Substitutions in a nanobody against the [ribosomal protein bS18]-alanine N-acetyltransferase of Hungatella

Target sequence (the Hungatella acetyltransferase, possibly a single domain of it): MLREMIPETDMDCVAEMETQCFSDPWTPEMILDSHRTGLDTWLILEEEDEASGYCVFRTIAGEAELLRIGVRPPLRGLGYGKKLMDGVVENSRKNGVTAITLEVREGNTPARSLYKSYGFKEECLRSDYYRDPKEDAVIMWNREISNIYH

Starting nanobody (VHH) sequence: AVQLQASGGGFVQPGGSLRLSCAASGFTASSYIIGWFRQAPGKEREFVSAIRWGDGKTYYADSVKGRFTISRDNSKNTVYLQMNSLRAEDTATYYCAAWPSGGDGLPVGKFYWGQGTQVTVSS

Modelled complex:
């Protein structure tokens, strides 16, 4: 089940998932600042009353950027990344978003395949975008989000 | 350190115009979005407009489209918000902000805020 993050009650959980998922995790202060902008939507995936993953995307003027998506490492491979992406797309359509972009490590073949299955297309590279290790980012766009028959 | 200095606020009658400026320093701007938020007393801070520095792409809230124009001057590291056809509901403190355009080696989600400049629209 997907739900929006409530900072007062979910901060410890989200910060924990950040440290489990990323070598350069966002701090609680950064998470709170993100939420306070009113531009960033944070979704938490709960399975059997436990948080299994989360995502955050930023919406400006009908365009969205997927900033983070994470599933707790022991729970990967169970389709939870797909459930999170379903939430991103559905929330974006509901709010009138017409296009979504993201960046992904060039070597992250599973994630790139997942995004392609959601209609994202690879449009360019950014050299040495990532650290630890240094790696290029593939910039992907889905420019057809506004399809009302899905 | 990133520094943002907002200016250009003032009093204006409905239908009038103001131009806000945001002078930025302390970062390599090509990976940043610089923009404007506003907050009226008792209301949440809301997005107004932004420009992506690297390619000049502009963004506008629906409530200001067609009335406000954001632009940049690379030689002065300054973003401008031209506000035309001002209405009473545009009355707010306007804040300049800067944030990364996602993943450029900077912490994602961090916003840098300038001091506010007051815009008051009244007859």

The site on the target spans a helical stretch around Thr37, strands bearing Arg58, Ile60, Glu63 and Leu67, and loops bearing Trp26, Leu39, Ala61 and Tyr129. Residues are numbered sequentially along each chain, not by an antibody scheme. All structures and effects on binding are computed predictions, presumably reasonable ones, and none is measured.

In the starting nanobody, framework residues Phe37 and Phe47 cover target Leu39, with Phe47 also reaching target Ile60. In CDR2, Lys57 forms a salt bridge with target Glu63, and Tyr59 lies against target Ile60 and Ala61. CDR3 supplies the other main contacts. Each candidate is made from and compared with the working design, the best-ranked sequence up to that point.

Against the target, the V108P candidate is predicted to perform on par with the working design. Val108 in CDR3 touches target Trp26 and Leu67 and makes a backbone hydrogen bond to the former. Proline keeps only the packing against Trp26, which suggests that the other interactions are dispensable or offset by its rigidity. Valine stays.

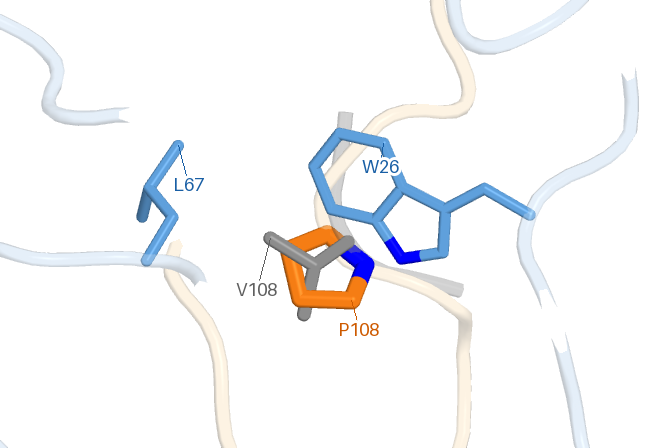
V108P beside target Trp26 and Leu67, with the old side chain in gray, the new one in orange and target residues in blue. The close-ups each come from a single predicted structure, whose polar contacts are dashed; the description keeps to bonds found in a majority of the models.

The expectation is that W99Q greatly weakens binding. Trp99 in CDR3 rests against target Arg58 and Ile60, whereas the glutamine candidate cannot be placed reliably. A flexible amide probably cannot replace the broad indole face. The substitution is dropped.

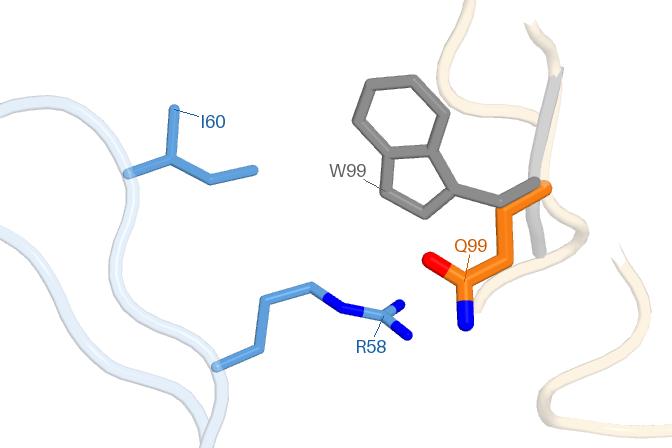
W99Q laid onto the earlier design's pose, with target Arg58 and Ile60.

For F111H, the prediction is much poorer binding. Phe111 in CDR3 lies against target Thr37 and Arg58, and with histidine no dependable binding arrangement emerges. The smaller, more polar ring may cover this surface less well, and it is not kept.

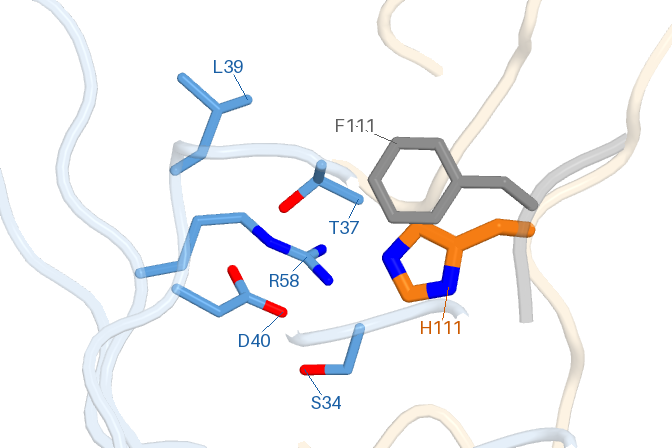
F111H with target Ser34, Thr37, Leu39, Asp40 and Arg58.

The computed outcome of W99Y is a large loss of binding. The tryptophan's contacts with target Arg58 and Ile60 give way to an uncertain pose. Aromatic character alone appears insufficient here, so the size or shape of the indole may matter. Tryptophan is retained.

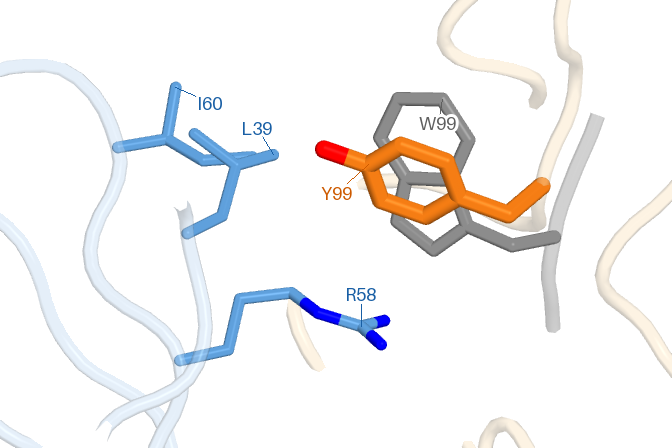
W99Y with target Leu39, Arg58 and Ile60.

The model suggests that W99D leaves affinity far lower than before. Aspartate could in principle pair with target Arg58, but no credible complex supports this. It removes the ring and would put a charge near the nonpolar target Ile60, either of which could be costly. The working design is unchanged.

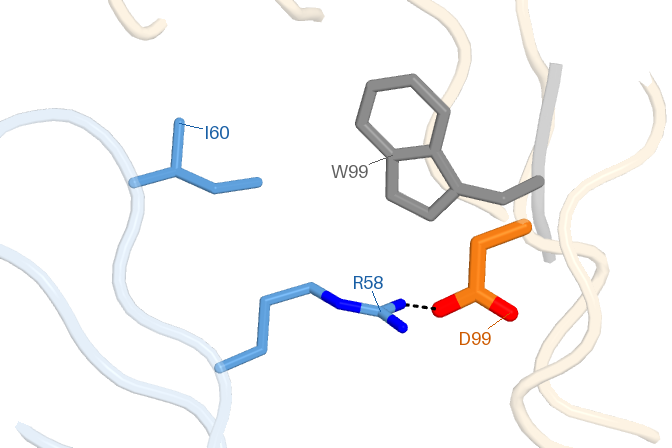
W99D with target Arg58 and Ile60.

The V108I/F111Q candidate is predicted to perform far worse than the working design. It alters both the valine touching target Trp26 and Leu67 and the ring touching target Thr37 and Arg58, and its own contacts cannot be assigned with confidence. Loss of the ring is a plausible cause, but the two effects are not separated. Neither substitution is kept.

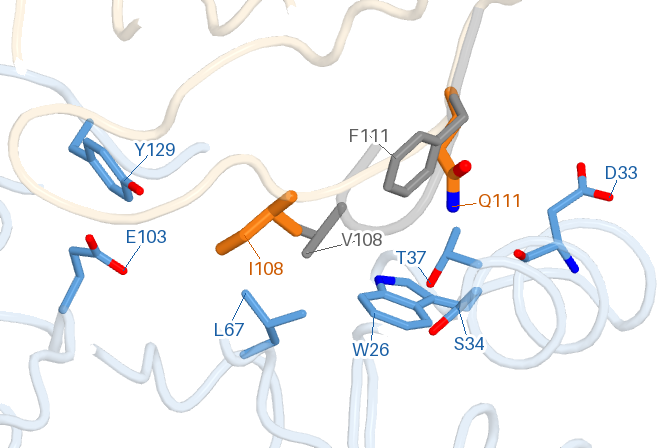
V108I/F111Q laid onto the earlier design's pose, with target residues including Trp26, Thr37 and Leu67.

G102R is expected to leave binding essentially unchanged. Gly102 in CDR3 makes a backbone hydrogen bond to target Tyr129. Arginine instead lies along target Glu65 and Glu103 and forms a salt bridge with the latter. There seems to be room for a side chain, but the exchange brings no clear advantage and is not adopted.

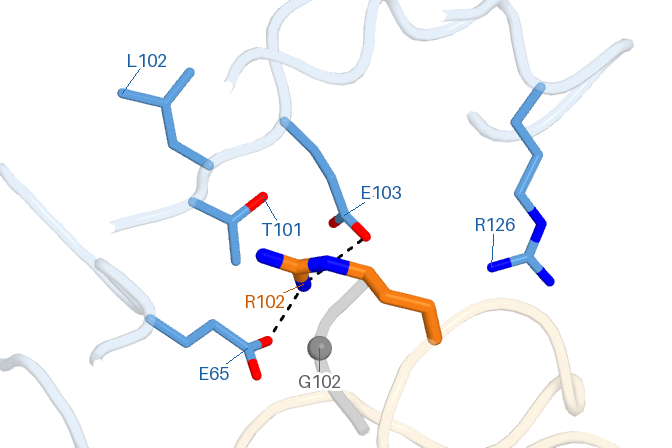
G102R, with the old binder laid onto the new pose, near target Glu65, Thr101, Leu102, Glu103 and Arg126.

For F111E, the modelled result is much poorer binding. The ring's contacts with target Thr37 and Arg58 are replaced by no well-defined interface. Besides removing aromatic surface, glutamate may bring an unwelcome negative charge near target Asp40. It is discarded.

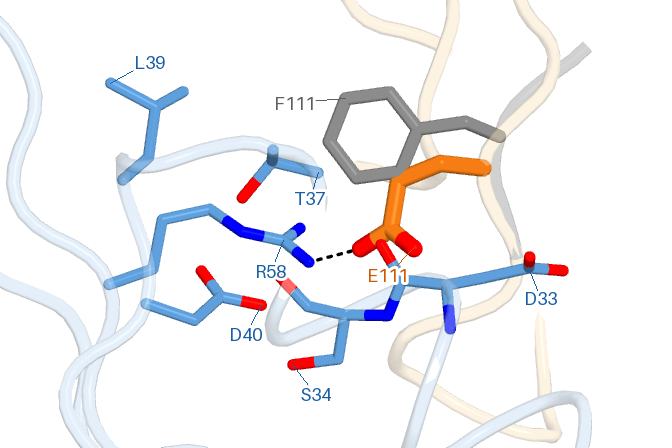
F111E with target Asp33, Ser34, Thr37, Leu39, Asp40 and Arg58.

The predicted outcome of S101V/F111M is a loss of binding. Ser101 in CDR3 only grazes target Glu65, Glu103, Arg126 and Tyr129, while binder Phe111 sits against target Thr37 and Arg58. The candidate's placement is uncertain. Valine may suit its polar surroundings poorly, or methionine may be an inadequate stand-in for a flat ring. Neither is carried forward.

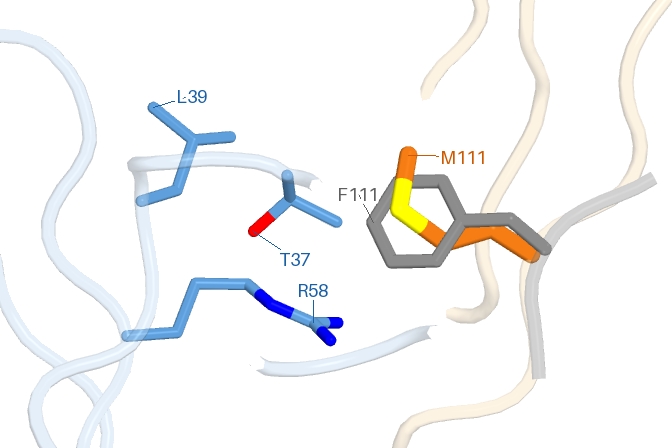
F111M with target Thr37, Leu39 and Arg58.

The model suggests that F111S leaves affinity lower than before. Serine is probably too short to span target Thr37 and Arg58 as phenylalanine does, and no reliable pose results. The contacts do not explain why it costs less than histidine or glutamate. The working design stands.

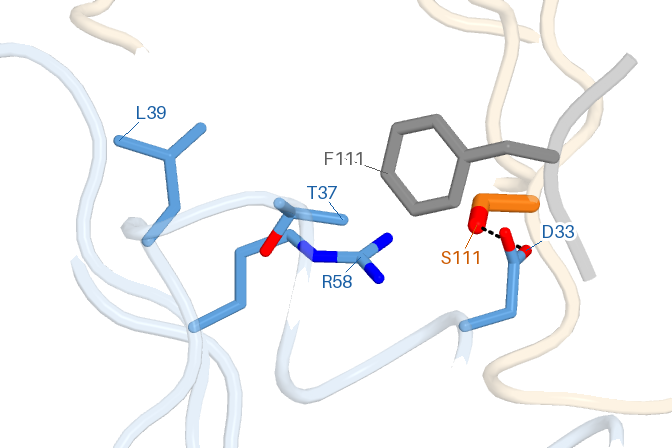
F111S with target Asp33, Thr37, Leu39 and Arg58.

Against the target, the F111D candidate is computed to perform far worse than the working design. The ring against target Thr37 and Arg58 is again removed, and the complex is again poorly defined. As with glutamate, the nearby arginine does not seem to make an acid acceptable. Aspartate is set aside.

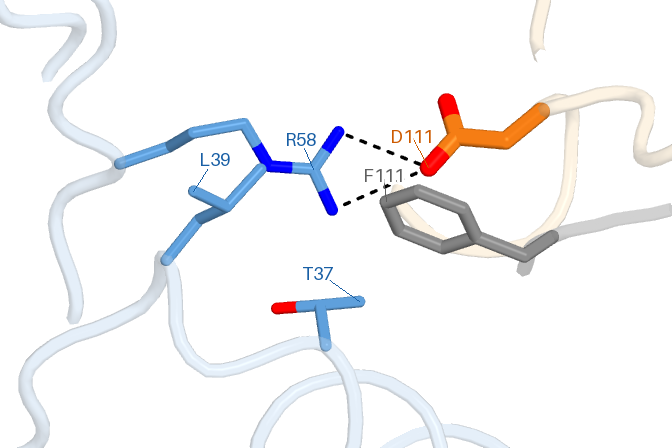
F111D with target Thr37, Leu39 and Arg58.

The expectation is that F111Y strengthens binding. Tyrosine preserves the contacts with target Thr37 and Arg58, extends them to Ser34 and Asp40, and hydrogen-bonds to Thr37, Asp40 and Arg58. This patch appears to suit a ring with a polar tip. Elsewhere, binder Trp99 gains contact with target Leu39, and framework Trp113 meets target Thr37 and hydrogen-bonds to target Asp33. This candidate becomes the working design.

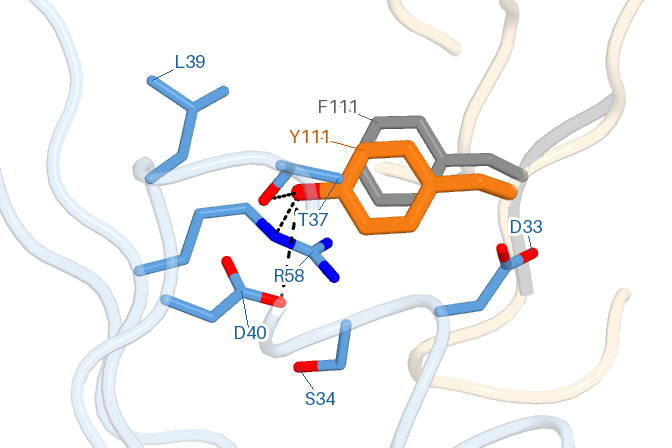
F111Y with target Asp33, Ser34, Thr37, Leu39, Asp40 and Arg58.

For T28N, the prediction is poorer binding. Neither threonine nor asparagine at this CDR1 position touches the target consistently, so direct contacts do not explain the result. Binder Trp113 loses its interactions with target Asp33 and Thr37, which may reflect an indirect shift. Threonine stays.

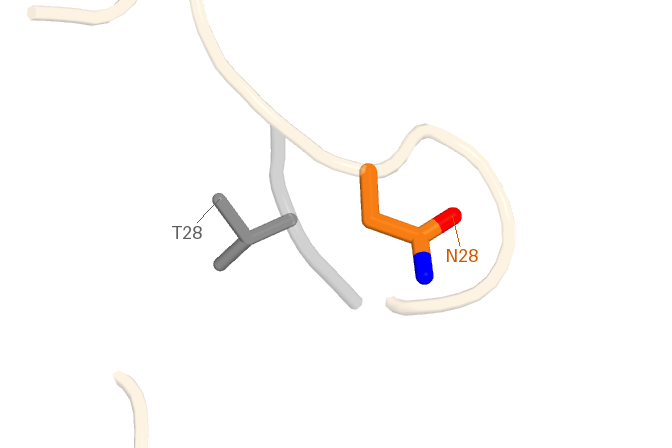
T28N, with the old binder laid onto the new pose and no target residue close enough to be drawn.

The computed outcome of G109I is a large gain in binding. Gly109 in CDR3 only brushes target Trp26 and Arg58, whereas isoleucine nestles among target Trp26, Met30, Ser34 and Trp42. It probably fills a largely hydrophobic pocket that glycine leaves vacant. Binder Pro107 also meets target Met30, the backbone hydrogen bond of binder Val108 switches from target Trp26 to Arg58, and binder Tyr111 loses its bond to target Thr37. G109I joins F111Y in the working design.

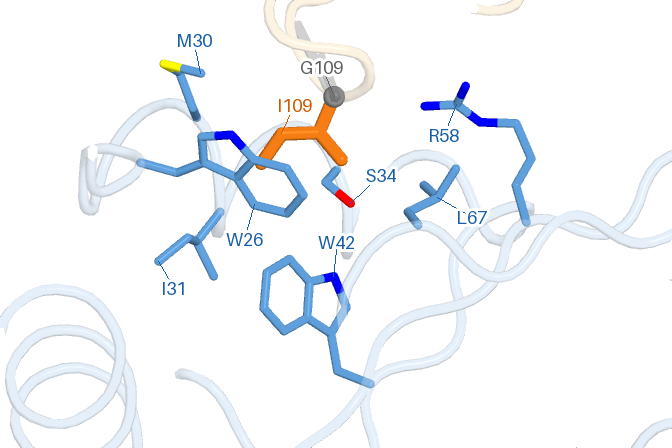
G109I with target residues including Trp26, Met30, Ser34 and Trp42.

The model suggests that Y111F leaves affinity far lower than before. Without the hydroxyl, the ring still touches target Thr37 and Arg58 but loses the hydrogen bonds to Asp40 and Arg58 and the packing against Ser34 and Asp40. Binder Trp99, Lys110 and Trp113 also part from target Leu39, Met30 and Thr37, respectively. This reversion isolates the hydroxyl and implies that it matters even with binder Ile109 present. Tyrosine is retained.

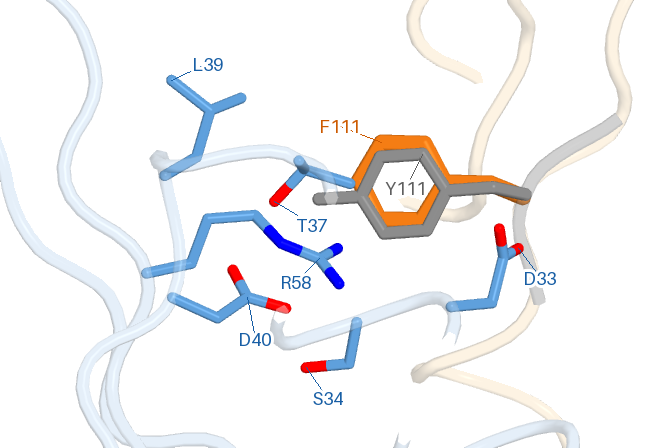
Y111F with target Asp33, Ser34, Thr37, Leu39, Asp40 and Arg58.

The G103L/I109G candidate is predicted to perform far worse than the working design. Leucine at CDR3 position 103 touches target Ile139, and its backbone bonds to target Arg126 instead of Tyr129. Glycine at 109 vacates the pocket and only skims target Trp26 and Met30. Binder Pro107 and Lys110 lose contact with target Met30, as does binder Trp113 with target Thr37. Given G109I, the missing isoleucine probably contributes, while the leucine's own effect is unknown. Both substitutions are dropped.

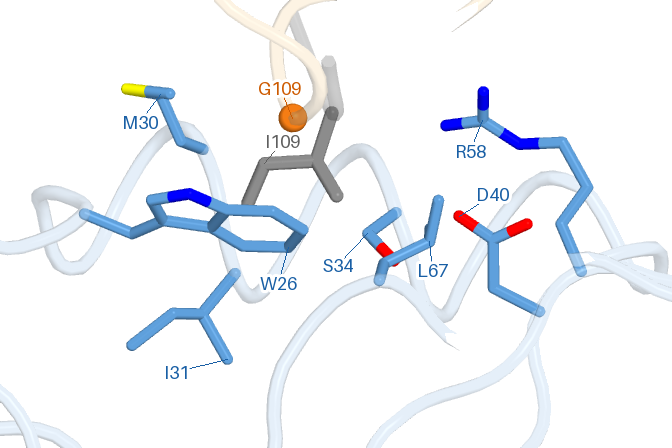
I109G with target residues including Trp26, Met30, Ser34 and Arg58.

G102V/D104S is expected to strengthen binding. In the working design, CDR3 residues Gly102 and Asp104 make only glancing contact with target Tyr129, and the glycine also with target Arg126. Val102 lies against target Glu65, Thr101, Leu102 and Glu103, with a backbone hydrogen bond to Glu65, and the backbone of Ser104 bonds to target Tyr129. Binder Gly103 and Gly105 add backbone bonds to target Glu103 and Tyr129, respectively, and Arg52 in CDR2 gains a salt bridge with target Glu63. In exchange, binder Tyr59, Pro107 and Val108 lose their respective contacts with target Ala61, Met30 and Trp26. Valine may seat the loop against the strands, and serine may ease repulsion near the target's glutamates, but neither can be credited alone. Both are carried forward.

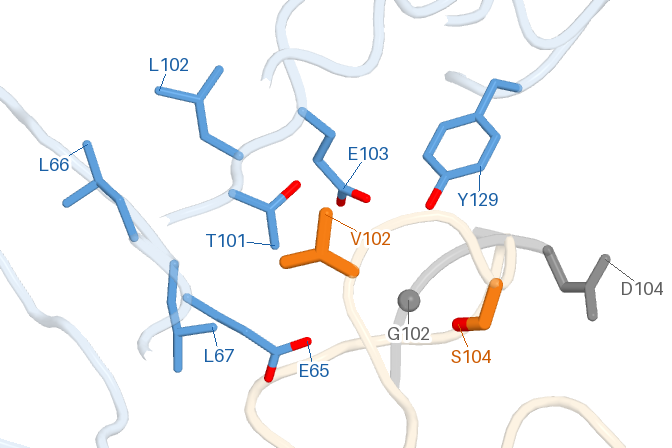
G102V/D104S with target residues including Glu65, Thr101, Leu102, Glu103 and Tyr129.

The best design overall carries G102V/D104S/G109I/F111Y. It is predicted to bind far better than the starting nanobody, and its interface is modelled with confidence.

Final nanobody sequence: AVQLQASGGGFVQPGGSLRLSCAASGFTASSYIIGWFRQAPGKEREFVSAIRWGDGKTYYADSVKGRFTISRDNSKNTVYLQMNSLRAEDTATYYCAAWPSVGSGLPVIKYYWGQGTQVTVSS

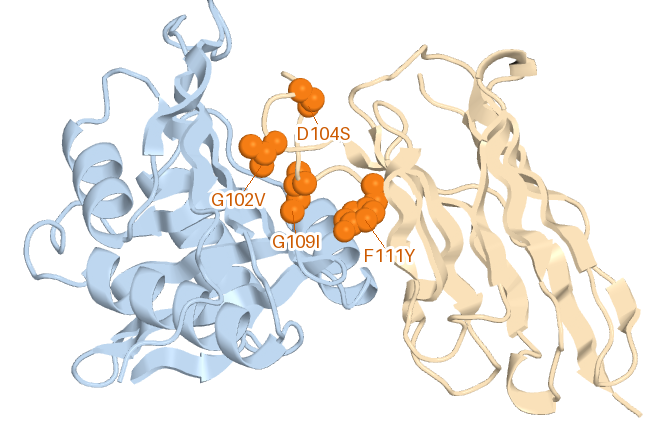
The whole final complex, with the target in pale blue, the binder in pale orange and side chains that differ from the start as orange spheres.

The predictions favor a binder anchored by three CDR3 side chains: tryptophan at 99 over target Leu39, Arg58 and Ile60; a hydrophobic residue, here isoleucine, at 109 among target Trp26, Met30 and Trp42; and tyrosine at 111, hydrogen-bonded to target Asp40 and Arg58. They also favor Val102 and Ser104 as a pair, in a loop whose backbone bonds to target Glu65, Glu103, Arg126 and Tyr129. Around this core, binder Phe37, Phe47 and Tyr59 cover the patch formed by target Leu39 and Ile60, binder Arg52 and Lys57 pair with target Glu63, and binder Trp113 meets target Asp33 and Thr37, although no candidate varies these positions.

In the starting background, proline at binder position 108 and arginine at 102 are tolerated without predicted benefit. The predictions argue against replacing Trp99, even with tyrosine, against glycine at 109, and against asparagine at 28 despite its lack of steady target contact. At 111 they disfavor acids, histidine and serine, and even phenylalanine falls short, so the target appears to want both the ring and its hydroxyl.